# Shaping a minibinder against a flavodoxin-like domain-containing protein

Our target was a flavodoxin-like domain-containing protein: MAKRLLIVYYSGTGNTERMAEEIGRGARRLGVEVEVKRVEECSLEDLVEADGIVVGSPTYFSNVAWQMKKIIDESVVLYRKRQLKGKVGGCFTSSGKRRDGENCLKMLEIAFGFHHGMRMLPGIVRVSGDDEKKVSEMCQQYGAEIAKQLSNEP

We started from this minibinder: ESEEEESEAQQEMEELMAEVERALEKGDVDKAIEIHLKMVKLVDENNLGHFSQELWYFFYAIGKAIEAQQ

Backbone model:
Amino acid sequence: MAKRLLIVYYSGTGNTERMAEEIGRGARRLGVEVEVKRVEECSLEDLVEADGIVVGSPTYFSNVAWQMKKIIDESVVLYRKRQLKGKVGGCFTSSGKRRDGENCLKMLEIAFGFHHGMRMLPGIVRVSGDDEKKVSEMCQQYGAEIAKQLSNEP
Amino acid sequence: ESEEEESEAQQEMEELMAEVERALEKGDVDKAIEIHLKMVKLVDENNLGHFSQELWYFFYAIGKAIEAQQ
């Protein structure tokens, strides 16, 4: 059966949404089943049922957006039974400044990698002013790498 | 008036934080999770985003408490 990838994001101005769509496009080229969802429409069951999960948030003052923070906090119920442990994961952000975006990625990596035990690939950041074609290429390559990790599971 | 409502929600948040601390001290992780979800709802409904760092702290503490019991 094809592996299922869930891409969950919050987007204020559309930058993070475009990243999510491009990551999804890259992953689909490797034959994984991709669902792209706004975080407001994502349930905890969606997280449990996915084989891989990629999460995205704009960077607000080095932090995730509240909408992403809310699902992270709510996901504590999944930790008790280790329901996300071992899943392939990733994260992405759109930021005004690179260092702030890197800090946002660390928060996502800690929540899903360290706490939930997911196998997190290093996250990617888009910074204001980046060339849109290069951002699209980076996102599609990231999605392809996630999909490759999902397909390489024994 | 508006200040009174914010003060009441902020006081409730502080009471919940004390309650989750007590639950964690007793090893009652299920209660700690229940209280954490109440705090998330209170923050969401009352725009108490300045408690975000405290929410991160308790998210981490609950995870550590679960690990200690397993």

Every structure and binding outcome here was computed, and none was checked by experiment.

## The helical face, from target Trp66 to Arg82

The first trial made three binder edits, Asp30→Gln, Val43→Leu and Trp56→Tyr, and the variant was predicted to lose a great deal of affinity. On the binder's second helix, Asp30 had formed a salt bridge with target Arg80, and Val43 had rested against target Trp66. On the third, Trp56 had spanned target Lys69, Ile72 and Met107. The variant could not be placed reliably, so the lost charge and the smaller ring were only suspects.

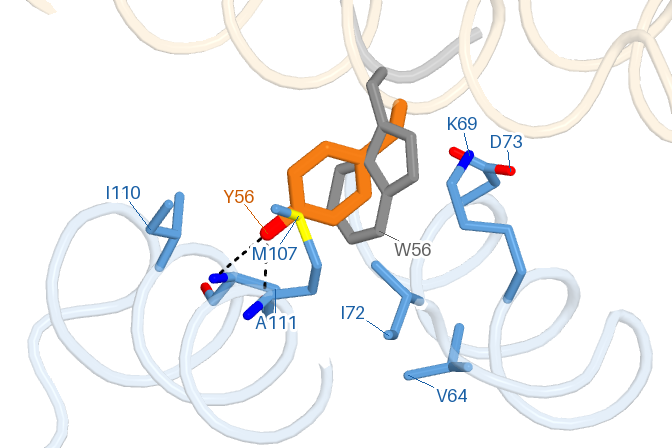
Binder Trp56→Tyr near target Lys69, Ile72 and Met107, with the old side chain gray, the new one orange and target residues blue. Here and below, any dashes link polar atoms that lie close in one sampled model; the text goes by what most predictions agree on, which may be fewer bonds.

Next came Ser52→Gly, Phe59→Arg and Tyr60→Trp, which sharply lowered predicted affinity from the running best, still our starting design. Binder Ser52 had only grazed the target, but Phe59 had lain against target Ile72, Val76, Ala111 and His115, and binder Tyr60 against target Phe114 and His115. No convincing complex emerged. Burying a charge on that largely nonpolar patch may have been costly, and glycine may have loosened the helix.

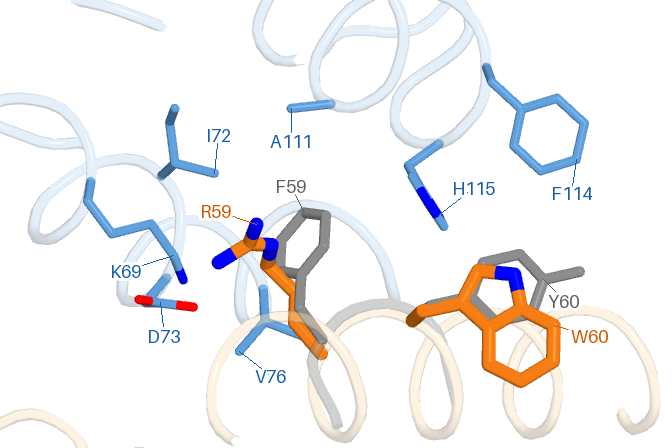
Binder Phe59→Arg and Tyr60→Trp, overlaid on the earlier pose, near target Ile72, Val76, Phe114 and His115.

For Asp30→Gln, Ile62→Phe and Glu67→Trp, the outcome was a large loss in modelled binding. Binder Ile62 had touched target Val76, and binder Glu67 had hydrogen-bonded to target Tyr79. Removing two acids near the target's arginines while adding two bulky rings could have hurt in either way, but the variant's position was too uncertain to tell.

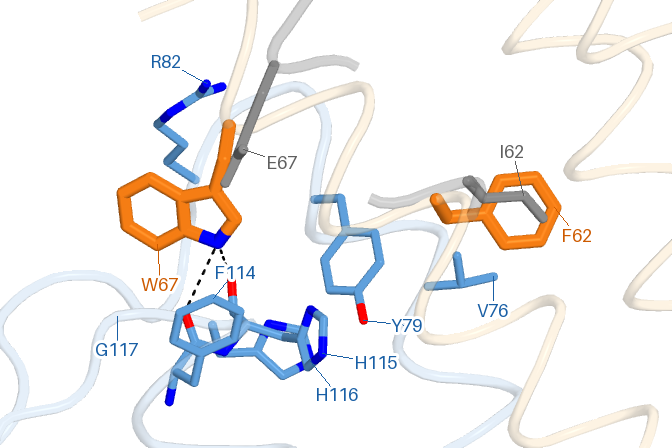
Binder Glu67→Trp and Ile62→Phe near target Val76, Tyr79 and Arg82.

With Glu6→Ile, Gly49→Tyr and Phe59→Leu, the predicted complex strengthened, and this became the running best. Binder position 6 made no lasting contact, but Tyr49 now leaned on target Trp66, where glycine had offered nothing. Binder Leu59 met target Ile72, Asp73 and Val76, while the design gave up contacts with target Ala111 and Phe114. The added aromatic packing was a plausible source of the gain, though no edit was tested alone.

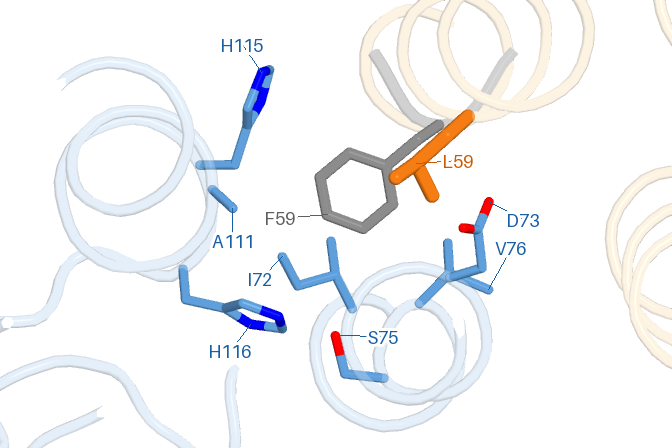
Binder Phe59→Leu near target Ile72, Asp73 and Val76.

## Around target Asp73 and its neighbours

The His36→Arg, Leu55→Gln and Leu59→Tyr variant fell far short of the running best in predicted binding. Binder His36 had hydrogen-bonded to target Asp73, and the two leucines had covered target Trp66 and the patch around Val76. The variant found no dependable fit, perhaps because it brought polar groups into closely packed sites.

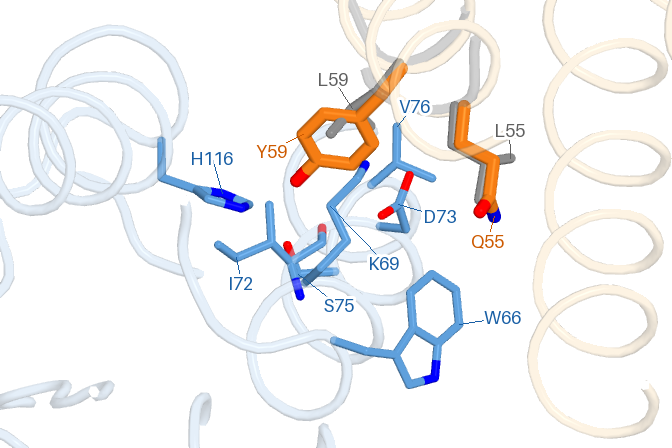
Binder Leu59→Tyr and Leu55→Gln, overlaid on the earlier pose, near target Trp66, Ile72 and Val76.

The pair His36→Phe and Glu67→Asp was predicted to enhance affinity, and both were carried forward. Binder Phe36 gave up the hydrogen bond but lay against target Asp73 and Val76. Binder Asp67 kept the hydrogen bond to target Tyr79 and added a salt bridge with target Arg82. Either gain may have outweighed two lost contacts, binder Ile33 with target Val76 and binder Leu59 with target Ile72.

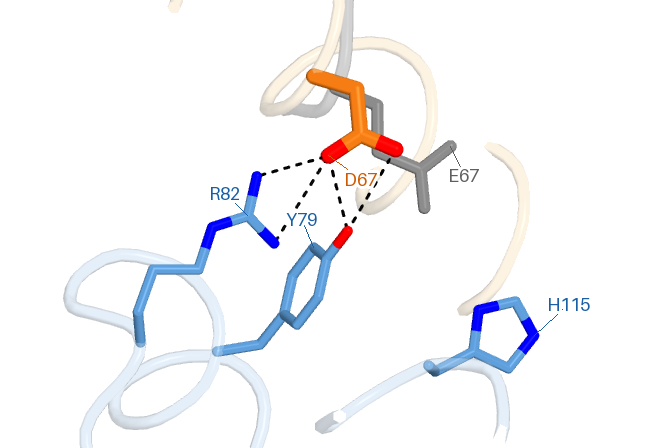
Binder Glu67→Asp near target Tyr79 and Arg82.

Against that new baseline, Trp56→Tyr, Leu59→Phe and Tyr60→Thr lowered predicted affinity. Binder Phe59 reached target His115, but Thr60 now scarcely met that histidine. Binder Tyr56 only brushed target Lys69 and lost Ile72 and Met107. The smaller side chains at 56 and 60 probably surrendered more surface than phenylalanine recovered.

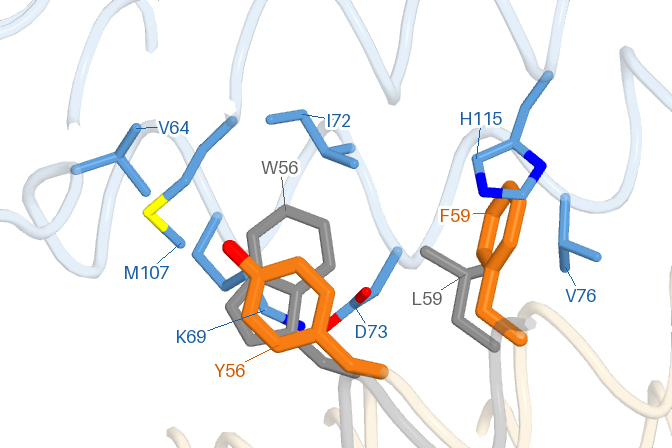
Binder Leu59→Phe and Trp56→Tyr near target Lys69, Val76, Met107 and His115.

For Gln10→Glu, Tyr49→Phe and Ser52→Ala, the outcome was essentially no change in computed binding, and the running best stayed. Binder position 10 remained off the interface, Ala52 still only skimmed target Lys69, and binder Phe49 kept its contact with target Trp66. That suggested the tyrosine's hydroxyl was dispensable.

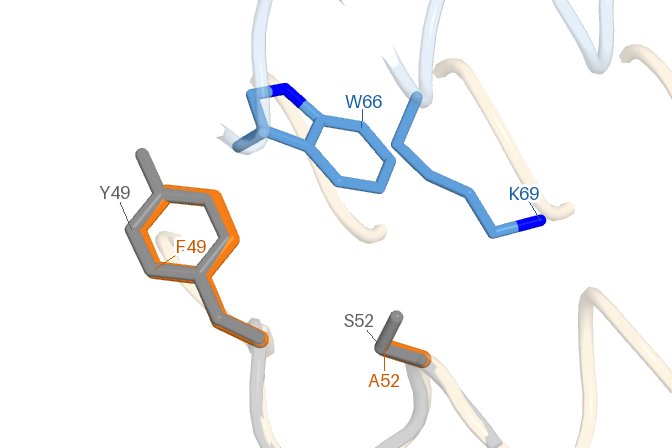
Binder Tyr49→Phe and Ser52→Ala near target Trp66 and Lys69.

With Leu59→Asn and Asp67→Thr, the modelled complex weakened greatly. Notice that binder Asn59 gained a hydrogen bond to target Asp73, and binder Thr67 kept the one to target Tyr79. What disappeared was leucine's packing against target Asp73 and Val76, along with the salt bridge to target Arg82. A new hydrogen bond apparently could not repay those losses.

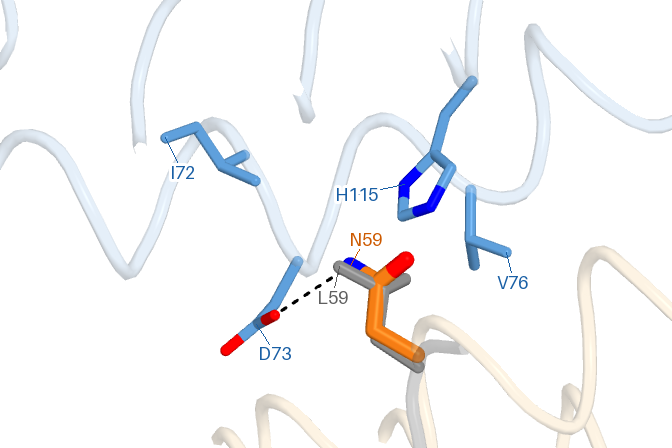
Binder Leu59→Asn near target Asp73 and Val76.

## The binder's first helix and the interface edges

The Glu1→Pro and Gln11→Lys variant roughly matched the running best in predicted binding and was not kept. These positions, at the binder's amino terminus and in its first helix, had no persistent contact with the target before or after.

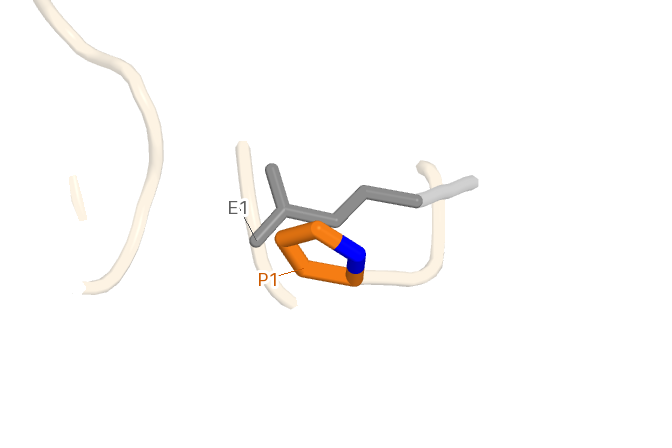
Binder Glu1→Pro, with no target residue close enough to draw.

The combination Leu37→His, Val43→Tyr and Ile66→Trp was predicted to cut affinity severely. In the starting design, these three aliphatic binder residues had met target Glu74, Trp66, and the Tyr79–Arg80 pair, respectively. Rings may have been too bulky for those spaces, but there was no trustworthy arrangement in which to check.

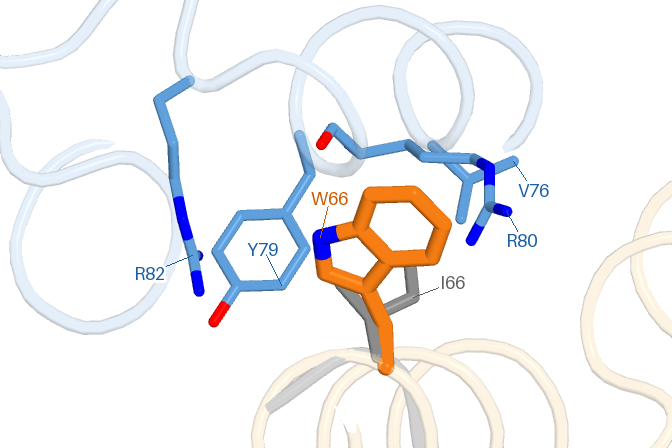
Binder Ile66→Trp, overlaid on the earlier pose, near target Tyr79 and Arg80.

## Around target Val76, Tyr79 and His116

Then came Gln11→Ala, Ile35→Thr and Gly63→Tyr, which raised predicted affinity and gave us a new running best. Binder positions 11 and 35 stayed clear of the target. Binder Gly63 had hardly reached target Tyr79, whereas tyrosine nestled against target Val76, Tyr79 and His115 and hydrogen-bonded to His116. Filling that space was the likeliest explanation, although the three edits arrived together.

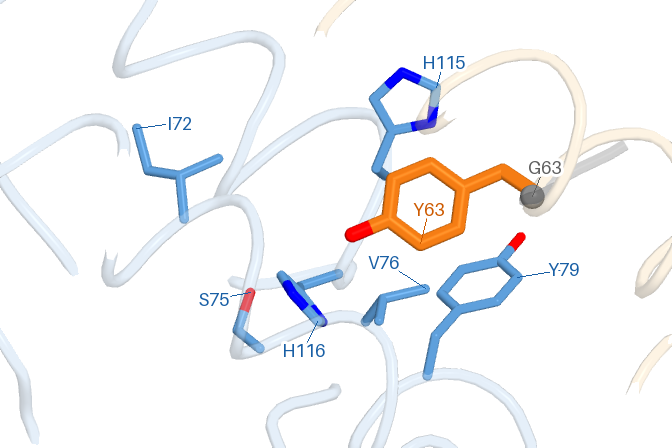
Binder Gly63→Tyr near target Val76, Tyr79, His115 and His116.

For His50→Gln and Tyr63→Met, the outcome was little change in predicted binding, and neither was kept. Binder position 50 made no regular contact. Met63 lost the hydrogen bond but lay along target Tyr79, His115 and His116, and packing appeared elsewhere, including binder Tyr60 on target Ile110. A flexible hydrophobic chain seemed able to stand in for the ring.

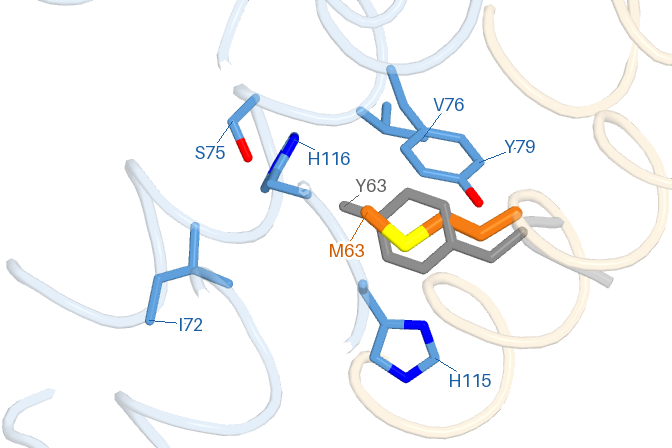
Binder Tyr63→Met near target Tyr79, His115 and His116.

With Tyr63→Met and Asp67→Glu, the modelled complex held about as well as before, and the running best stayed. Methionine made the same contacts again, while binder Glu67 kept target Tyr79 but lost the salt bridge to target Arg82. So that bridge appeared optional here, perhaps offset by new packing from binder Leu37, Leu59 and Ile62.

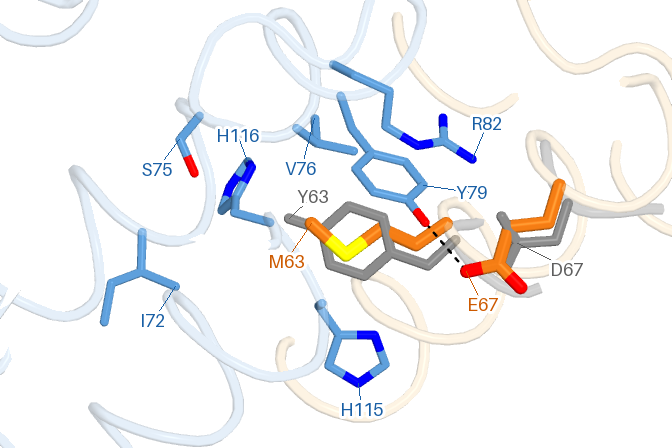
Binder Tyr63→Met and Asp67→Glu near target Tyr79, Arg82 and His116.

The Leu59→Tyr and Ile66→Lys variant badly underperformed the running best in predicted binding. Binder Leu59 had covered target Val76, and binder Ile66 had sat against target Tyr79 and Arg80. No clear binding mode remained. Lysine may have been repelled by that arginine, and tyrosine at 59 had now featured in two large losses, though never alone.

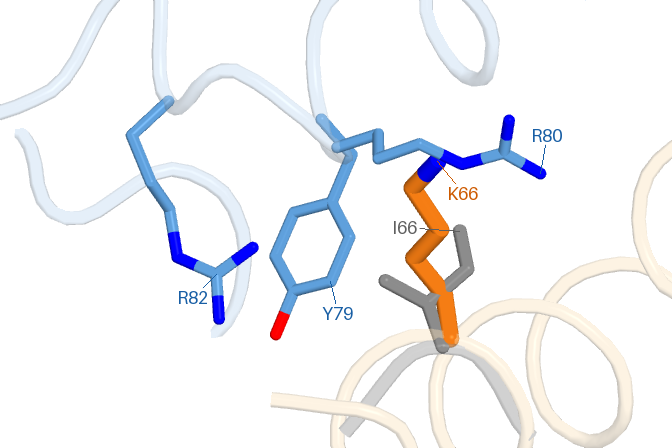
Binder Ile66→Lys, overlaid on the earlier pose, near target Tyr79, Arg80 and Arg82.

The pair Leu37→Arg and Ile62→Trp was predicted to reduce affinity steeply. Both original residues had touched the target only lightly. Now binder Arg37 met target Val77, and binder Trp62 met target Val76 and Tyr79, while binder Gln70 lost its hydrogen bond to the backbone of target Arg80. These contacts did not readily explain so large a drop.

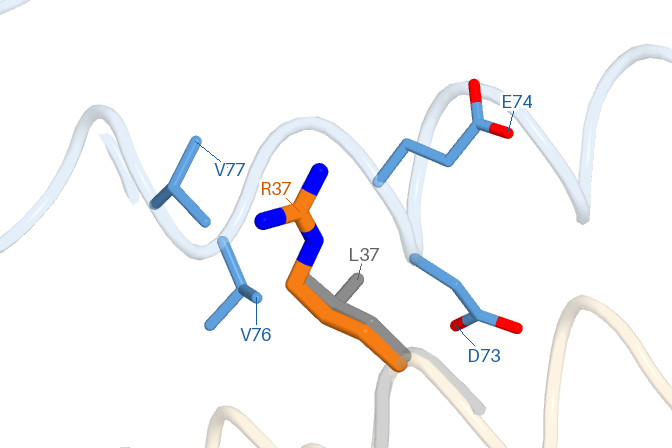
Binder Leu37→Arg near target Asp73, Glu74, Val76 and Val77.

Relative to the running best, Asp30→Tyr, Phe36→Asn and Tyr63→Asn greatly lowered predicted affinity. They removed the acid paired with target Arg80 and two rings that had flanked target Val76. The variant could not be positioned with any certainty, plausibly because several supports went at once.

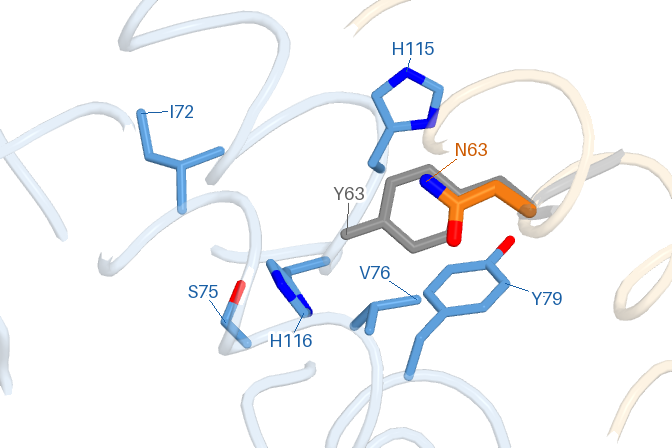
Binder Tyr63→Asn, overlaid on the earlier pose, near target Val76, Tyr79 and His116.

## The interface as a whole

The best design came from the twelfth trial and carried Glu6→Ile, Gln11→Ala, Ile35→Thr, His36→Phe, Gly49→Tyr, Phe59→Leu, Gly63→Tyr and Glu67→Asp. Its interface was modelled with confidence, and its predicted binding was far better than the starting design's.

Here was its sequence: ESEEEISEAQAEMEELMAEVERALEKGDVDKAIETFLKMVKLVDENNLYHFSQELWYFLYAIYKAIDAQQ

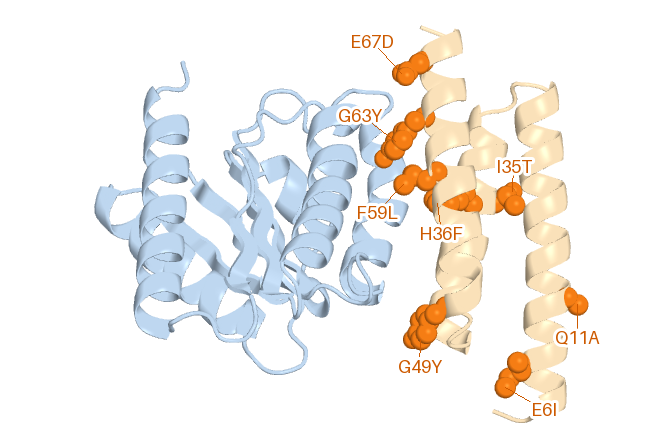
The whole final complex, with the target pale blue, the binder pale orange and side chains that differ from the start as orange spheres.

So what did this target want? Because edits came in groups, our answers were inferences. The predictions favored broad hydrophobic coverage from the binder's second and third helices. Binder Val40, Val43, Leu55 and either tyrosine or phenylalanine at 49 surrounded target Trp66. Binder Trp56 spanned target Lys69, Ile72 and Met107, while binder Phe36 and Leu59 covered target Val76. Binder Tyr60, Ile66 and either tyrosine or methionine at 63 covered the region of target Tyr79 and His115.

Around that core, the favored designs paired acids with the target's basic residues: binder Asp30 with Arg80, binder Asp44 with Lys70 and, less critically, binder Asp67 with Arg82. The predictions disfavored combinations that removed Asp30, shrank Trp56, put polar or charged groups at 55, 59 or 66, or added bulk at 37, 43, 62 or 66. They favored keeping those supports and placing substantial side chains where glycine had faced the target.